# Mutating a minibinder against an ArpU family regulator

The target is an ArpU family phage packaging/lysis transcriptional regulator from Dellaglioa algida; the sequence used may be a single domain of it. Its binding site is largely helical and mixes hydrophobic and charged side chains. All structures and binding effects here are computational predictions, with no experimental measurement behind them.

Target sequence: MLLDKLDETATKQNAIHVLKSYPRYKRIANRSILHLQSPAMNGMPRSDSGENNEEIKIVNKVNAETIVVTINNCIESVAGVENRMMLENKYIHDFPDYELEAALKISPSTRKRILKQALLMFAEAYPLEELLVFC

Starting minibinder, 73 residues: SLLSIIFQMMIYLDKKDPEAARAFWGDYKKILEEGGSREEMAEAIKELIKKYSGVLTEEEYKELMDELKEELQ

Predicted starting complex, target first:
């Protein structure tokens, strides 16, 4: 099974979908929840739907924090300095491709090759869901 | 660009001392998180390169510092 032929295109796309979700999860992870714990709210009964909404926001924040940490850890585990810099700067810091090409002094085809390799390694390391797809 | 200087420093460090490269990268990420003006970031990057410059040849260090000076012009 693990020695079967990898579907690199599908595997790469799975990694891209996870990495492109990082800005959204970062925003959810950064939510302020202090208003949900305010003493000014302590004496008021809450409706089940209102209390449920606040609990959902707290759970979503904690889950998003886990995803953000996991993505960062997986990028750090990728072999090769150019691979790690490519993933980090493209998906975490949102640098455009032409700037990455200029900074590394590489062609677009070399950038695509580095990025493909980095995405496959990211998919191998990601623990929260299976990103590998086999033919 | 400032990114080009960081990438070149990372390449130099990784060839010679990969643990130093990872430490440098961690410190650079802190600079990004703190933010600041372009000049403040360039000065912080200058000090960061100096901190790890013991791994560099004299020529490598000069190359990075010359490029940094051009970025501030």
């Amino acid at each position: 099974m693990l020695l079967d032929k990898l579907d690199e295109t599908a595997t790469k796309q799975n990694a891209i979908h996870v990495l492109k979700s990082y800005p959204r999860y970062k925003r959810i992870a950064n939510r302020s929840i202090l208003h949900l714990q305010s003493p000014a709210m302590n004496g008021m009964p809450r409706s089940d739907s209102g209390e449920n909404n606040e609990e959902i926001k707290i759970v979503n924040k904690v889950n998003a924090e886990t995803i953000v940490v996991t993505i960062n850890n997986c990028i750090e585990s990728v072999a090769g300095v150019e691979n790690r810099m490519m993933l980090e700067n493209k998906y975490i810091h949102d640098f455009p491709d032409y700037e990455l090409e200029a900074a590394l002094k590489i062609s677009p085809s070399t950038r695509k090759r580095i990025l493909k390799q980095a995405l496959l390694m990211f998919a191998e390391a990601y623990p929260l869901e299976e990103l590998l797809v086999f033919c | 660009s400032l990114l080009s200087i960081i990438f070149q420093m990372m390449i130099y460090l990784d060839k010679k001392d990969p643990e130093a490269a990872r430490a440098f990268w961690g410190d650079y990420k802190k600079i990004l998180e703190e933010g600041g003006s372009r000049e403040e970031m360039a000065e912080a990057i200058k000090e960061l390169i100096k901190k790890y410059s013991g791994v560099l040849t004299e020529e490598e260090y000069k190359e990075l510092m010359d490029e940094l000076k051009e970025e501030l012009q």

At the start, binder helix 1 lies against target V81, M85, N89, F95, L100, A103 and L104, while helix 2 reaches target E76, M85, E88 and H93. Every mutation is in the binder, and each variant is built on and compared with the baseline, the best design so far.

## S4A

Binder S4, in helix 1, rests against target A103. Changing it to alanine makes no appreciable difference in the prediction. Alanine keeps the same contact, which suggests that the serine hydroxyl adds little. The starting design remains the baseline.

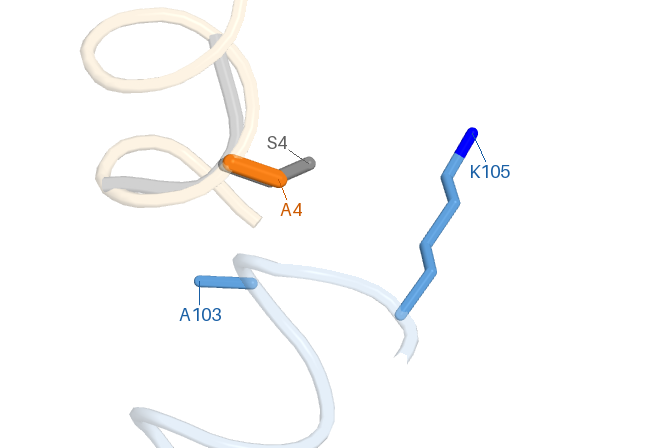
S4A near target A103 and K105, with the old side chain in gray, the new one in orange and target residues in blue. Only one of the repeated predictions is pictured each time, with dashes for its possible hydrogen bonds; the text goes by what most predictions agree on, which may be fewer bonds.

## L32H

In helix 2, L32 leans on target H93. The histidine variant comes out level in the prediction and is not kept. H32 holds the contact and adds a hydrogen bond to H93, while binder F7 loses touch with target L100. The gain and loss may cancel, or both may be minor.

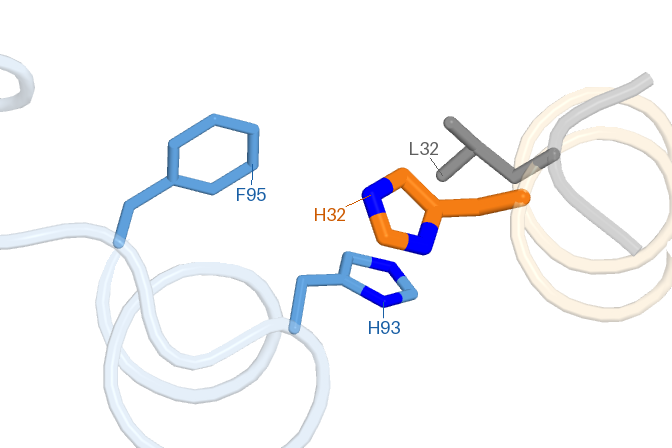
L32H with target H93 and F95.

## F7G

The ring of F7, in helix 1, sits among target M85, N89, L100, A103 and L104. Replacing it with glycine is expected to hurt. The binder can no longer be placed reliably, probably because glycine leaves this mostly hydrophobic patch uncovered and also favors helix poorly. F7 stays.

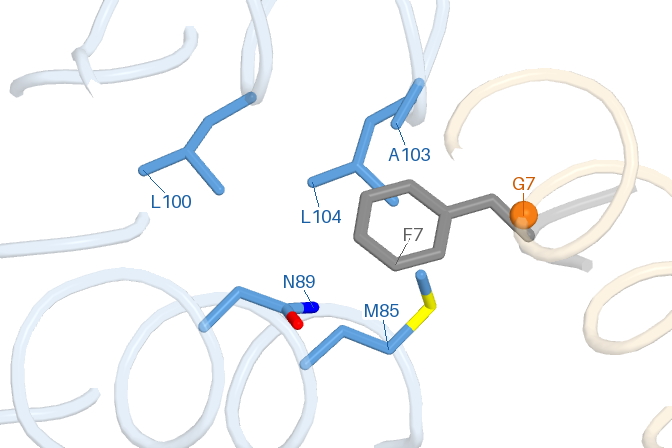
F7G with target M85, N89, L100, A103 and L104.

## S4T and I11N

Both positions are in helix 1, where S4 meets target A103 and I11 only grazes target E82 and L104. The pair comes out behind in the prediction and is dropped. The binding mode becomes uncertain. Threonine and asparagine are both mediocre helix formers, but the cost cannot be assigned to either one.

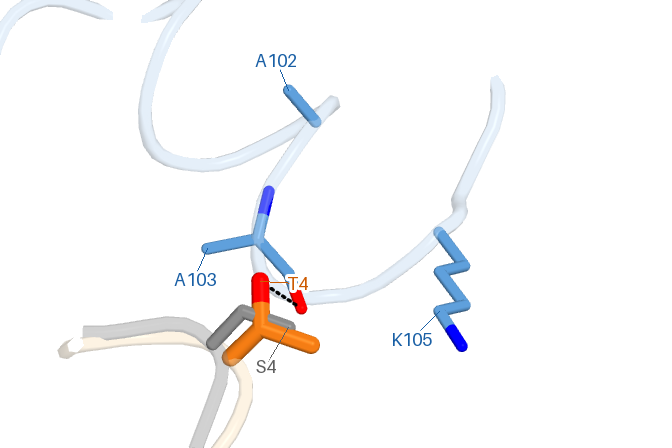
S4T with target A102, A103 and K105.

## I11Y

Here I11, with its faint contact to target E82 and L104, changes alone. Tyrosine is expected to hurt, so isoleucine stays. Y11 finds no consistent partner on the target, and binder F7 loses target L100. The bulky ring may disturb neighboring packing while adding none of its own.

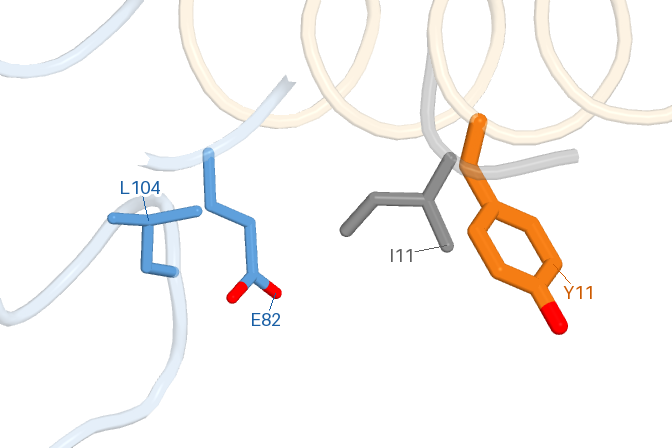
I11Y with target E82 and L104.

## D14G

Farther along helix 1, D14 touches target V81. With glycine here, the variant falls behind in the prediction and is set aside. G14 makes no lasting target contact, and binder F7 again slips off target L100. Lost packing and a more flexible helix are both plausible causes.

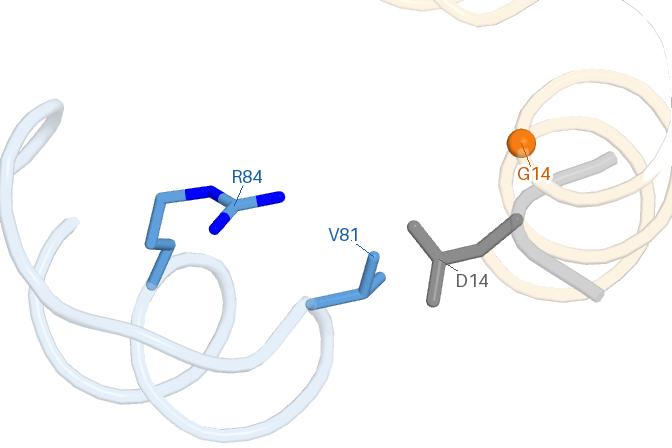
D14G with target V81 and R84.

## F7R and R22H

F7 covers the hydrophobic patch around target M85 and L104. R22, in helix 2, forms a salt bridge with target E76 and a hydrogen bond to its backbone, though it lies near the like charge of target R84. Together, the mutations are expected to hurt, and neither is kept. No dependable binding arrangement emerges. Putting a charge in the patch or losing the salt bridge could each be responsible.

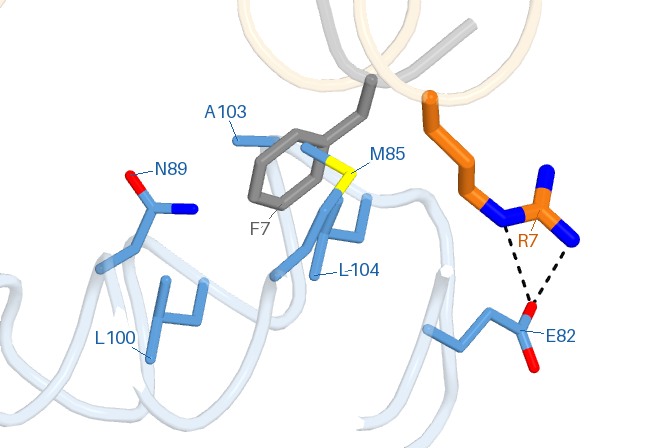
F7R with target E82, M85, N89, L100, A103 and L104.

## K29R

K29, in helix 2, lies against target E88. Arginine comes out ahead in the prediction. R29 forms salt bridges with both target E76 and E88. The charge is unchanged, so the likely advantage is the broad guanidinium group, which can span neighboring carboxylates. K29R enters the baseline.

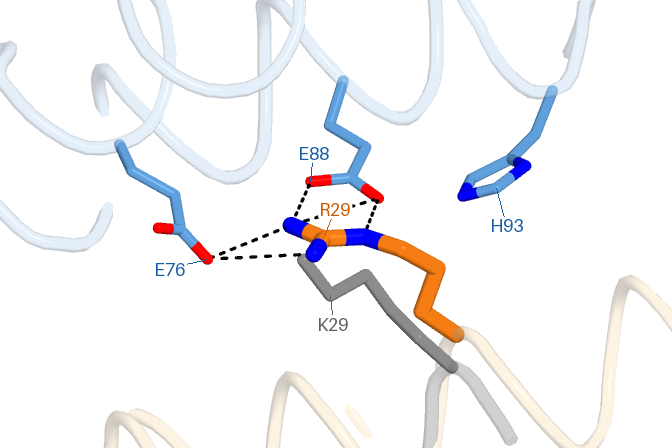
K29R with target E76, E88 and H93.

## R29H

The arginine bridging target E76 and E88 now becomes histidine. This is expected to hurt badly. The model no longer settles on a clear placement. Histidine is shorter and mostly neutral, so it probably cannot serve these acidic residues. R29 stays.

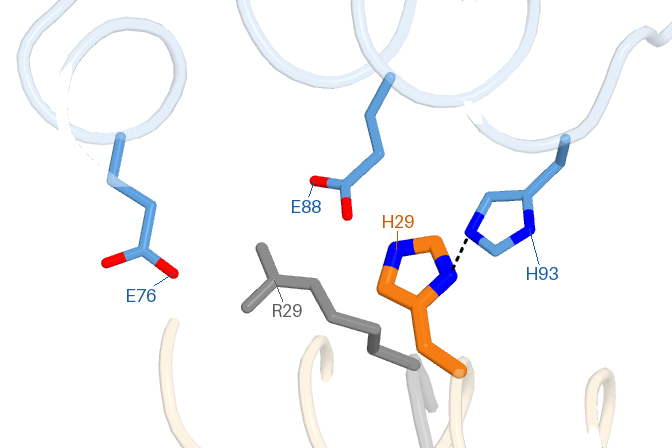
R29H with target E76, E88 and H93.

## G26R

G26, in helix 2, has no regular contact with the target. Arginine here is expected to help. R26 makes a salt bridge to target E76. Elsewhere, binder L3 gains target N89 and L100, and binder W25 gains target I75. The charge pairing probably contributes, and replacing glycine may also steady the helix. The baseline now carries G26R and K29R.

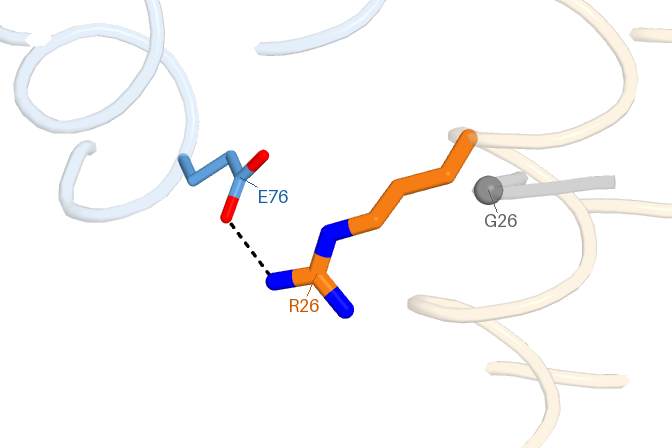
G26R with target E76.

## L3S

Near the start of helix 1, L3 nestles against target N89, F95, L100 and A103. Serine puts the variant far behind in the prediction. Its position on the target becomes doubtful, presumably because a small polar side chain cannot replace leucine on this hydrophobic surface. L3 is retained.

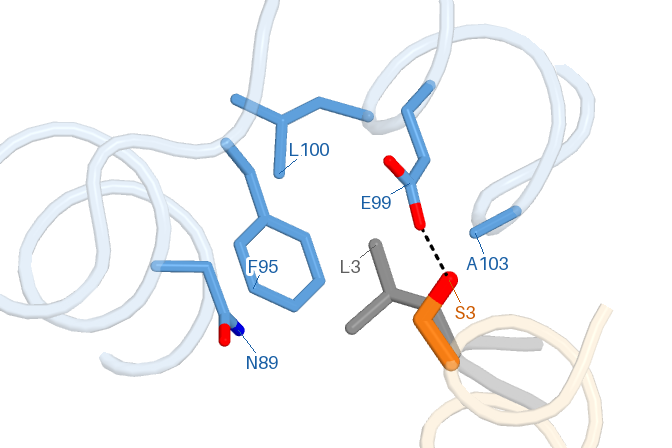
L3S with target N89, F95, E99, L100 and A103.

## D14A and Y28F

In the current baseline, D14 touches target V81 and forms a salt bridge with target R84. Y28, in helix 2, contacts target M85, N89 and H93 and hydrogen-bonds to N89. The double variant is expected to hurt substantially and is discarded. It yields no trustworthy arrangement of the complex. Each mutation removes a polar group that had a partner, so either or both could explain the drop.

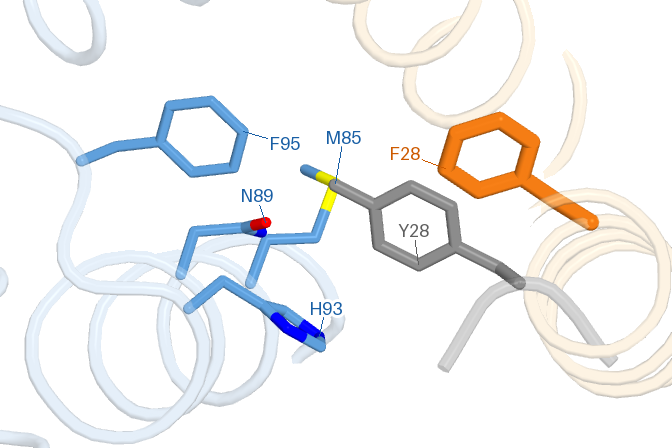
Y28F with target M85, N89, H93 and F95.

## S4N and R29Q

S4 sits against target A103, while R29 bridges target E76 and E88 and touches N72 and H93. This combination comes out far behind in the prediction and is not adopted. N4 adds a hydrogen bond to the backbone of target A103, and Q29 hydrogen-bonds to target E88, but the salt bridges are gone. Binder L3 loses target N89 and L100, and binder W25 trades target I75 for N89. Lost charge at position 29 would fit the R29H result, although S4N may share the cost.

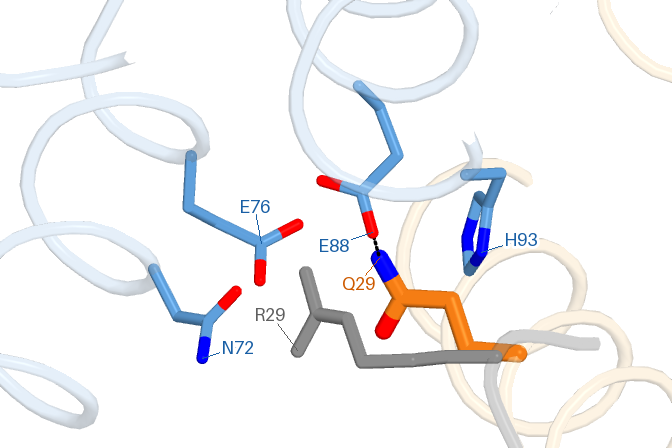
R29Q with target N72, E76, E88 and H93.

## I6A

I6, in helix 1, merely brushes target M85. Shortening it to alanine is expected to hurt, so I6 stays. A6 has no steady partner on the target; binder L3 loses target L100, and binder W25 loses target R84 and M85. Isoleucine may therefore act mainly by supporting other interface side chains.

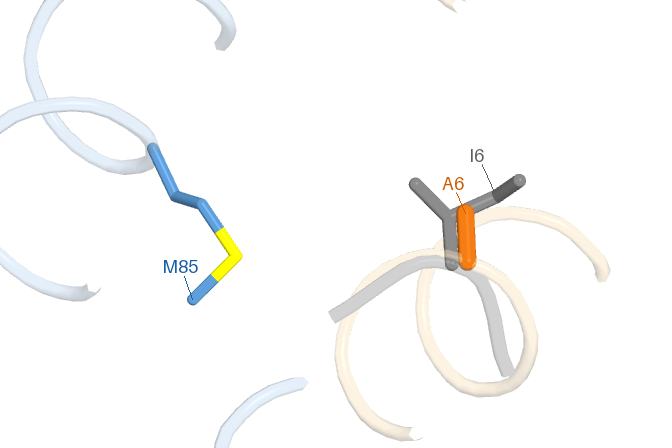
I6A with target M85.

## F7Y and R26Q

F7 now contacts target M85, N89, A103 and L104, and R26 pairs with target E76. The prediction places the double variant behind, leaving the baseline unchanged. Y7 hydrogen-bonds to the backbone of target M85 but loses N89, and Q26 offers E76 a hydrogen bond in place of the salt bridge. Binder Y28 also stops packing against target N89, and binder R29 against target H93. The new hydrogen bonds apparently do not repay these losses, though the two mutations cannot be judged separately.

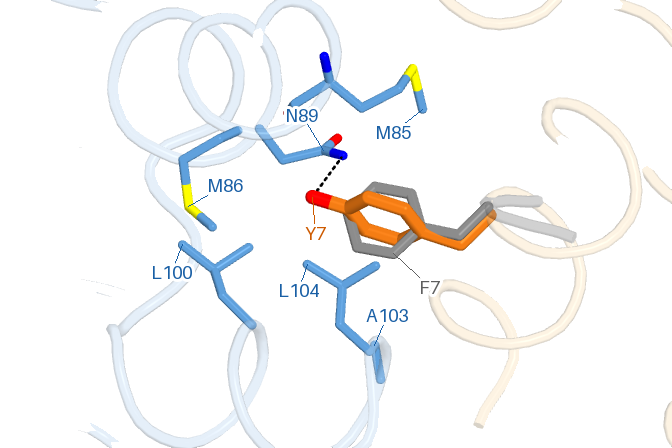
F7Y with target M85, M86, N89, L100, A103 and L104.

## A21Q and W25L

In helix 2, A21 has no persistent target contact, whereas W25 spreads over target I75, E76, R84, M85 and E88 and hydrogen-bonds to E88. The pair comes out far ahead in the prediction, and both mutations are carried forward. Q21 touches target V81 and hydrogen-bonds to target R84, while L25 keeps only E76 and E88. Binder Y28 and R29 gain packing against target E88, R29 also reaches target I92, and binder M10 loses target V81. Glutamine may supply a useful polar anchor, and the smaller leucine may let its neighbors settle closer, but neither is tested alone.

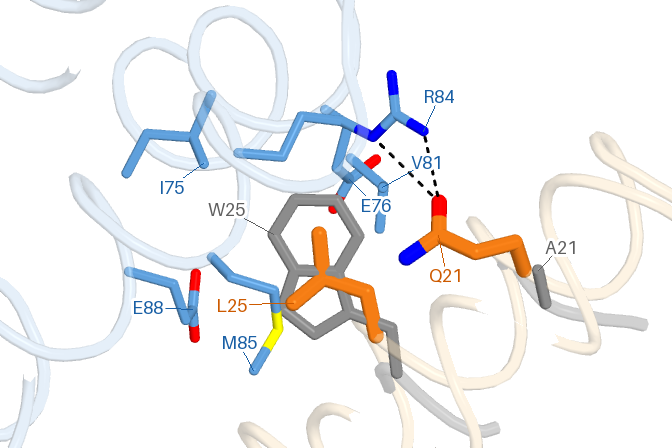
W25L and A21Q with target I75, E76, V81, R84, M85 and E88.

## The final design

The best design overall carries A21Q, W25L, G26R and K29R, all in helix 2. It comes out far ahead of the start in the prediction, with a confidently modelled interface.

Final sequence: SLLSIIFQMMIYLDKKDPEAQRAFLRDYRKILEEGGSREEMAEAIKELIKKYSGVLTEEEYKELMDELKEELQ

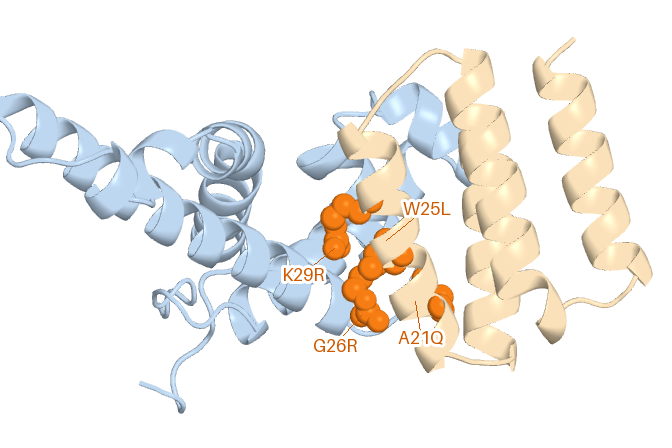
The final complex, with the target in pale blue, the binder in pale orange and side chains that differ from the start as orange spheres.

## What this target wants from a binder

On helix 1, the predictions favor large hydrophobic side chains: L3 against target F95, L100 and A103, and F7 against target M85 and L104. They also favor keeping I6 and I11, despite their slight direct contact, and D14 beside target V81 and R84.

On helix 2, they favor arginine at positions 26 and 29, facing target E76 and, for R29, E88. Q21 and L25 are favored as a pair. R22 and Y28 keep polar links to target E76 and N89, respectively, though neither is tested in isolation. Positions 4 and 32 tolerate alanine and histidine, respectively.

The predictions argue against shrinking the hydrophobic anchors, introducing glycine along helix 1, placing tyrosine at position 11, or giving up positive charge near the target's glutamates. An extra hydrogen bond or a larger side chain is not enough by itself to promise better predicted binding.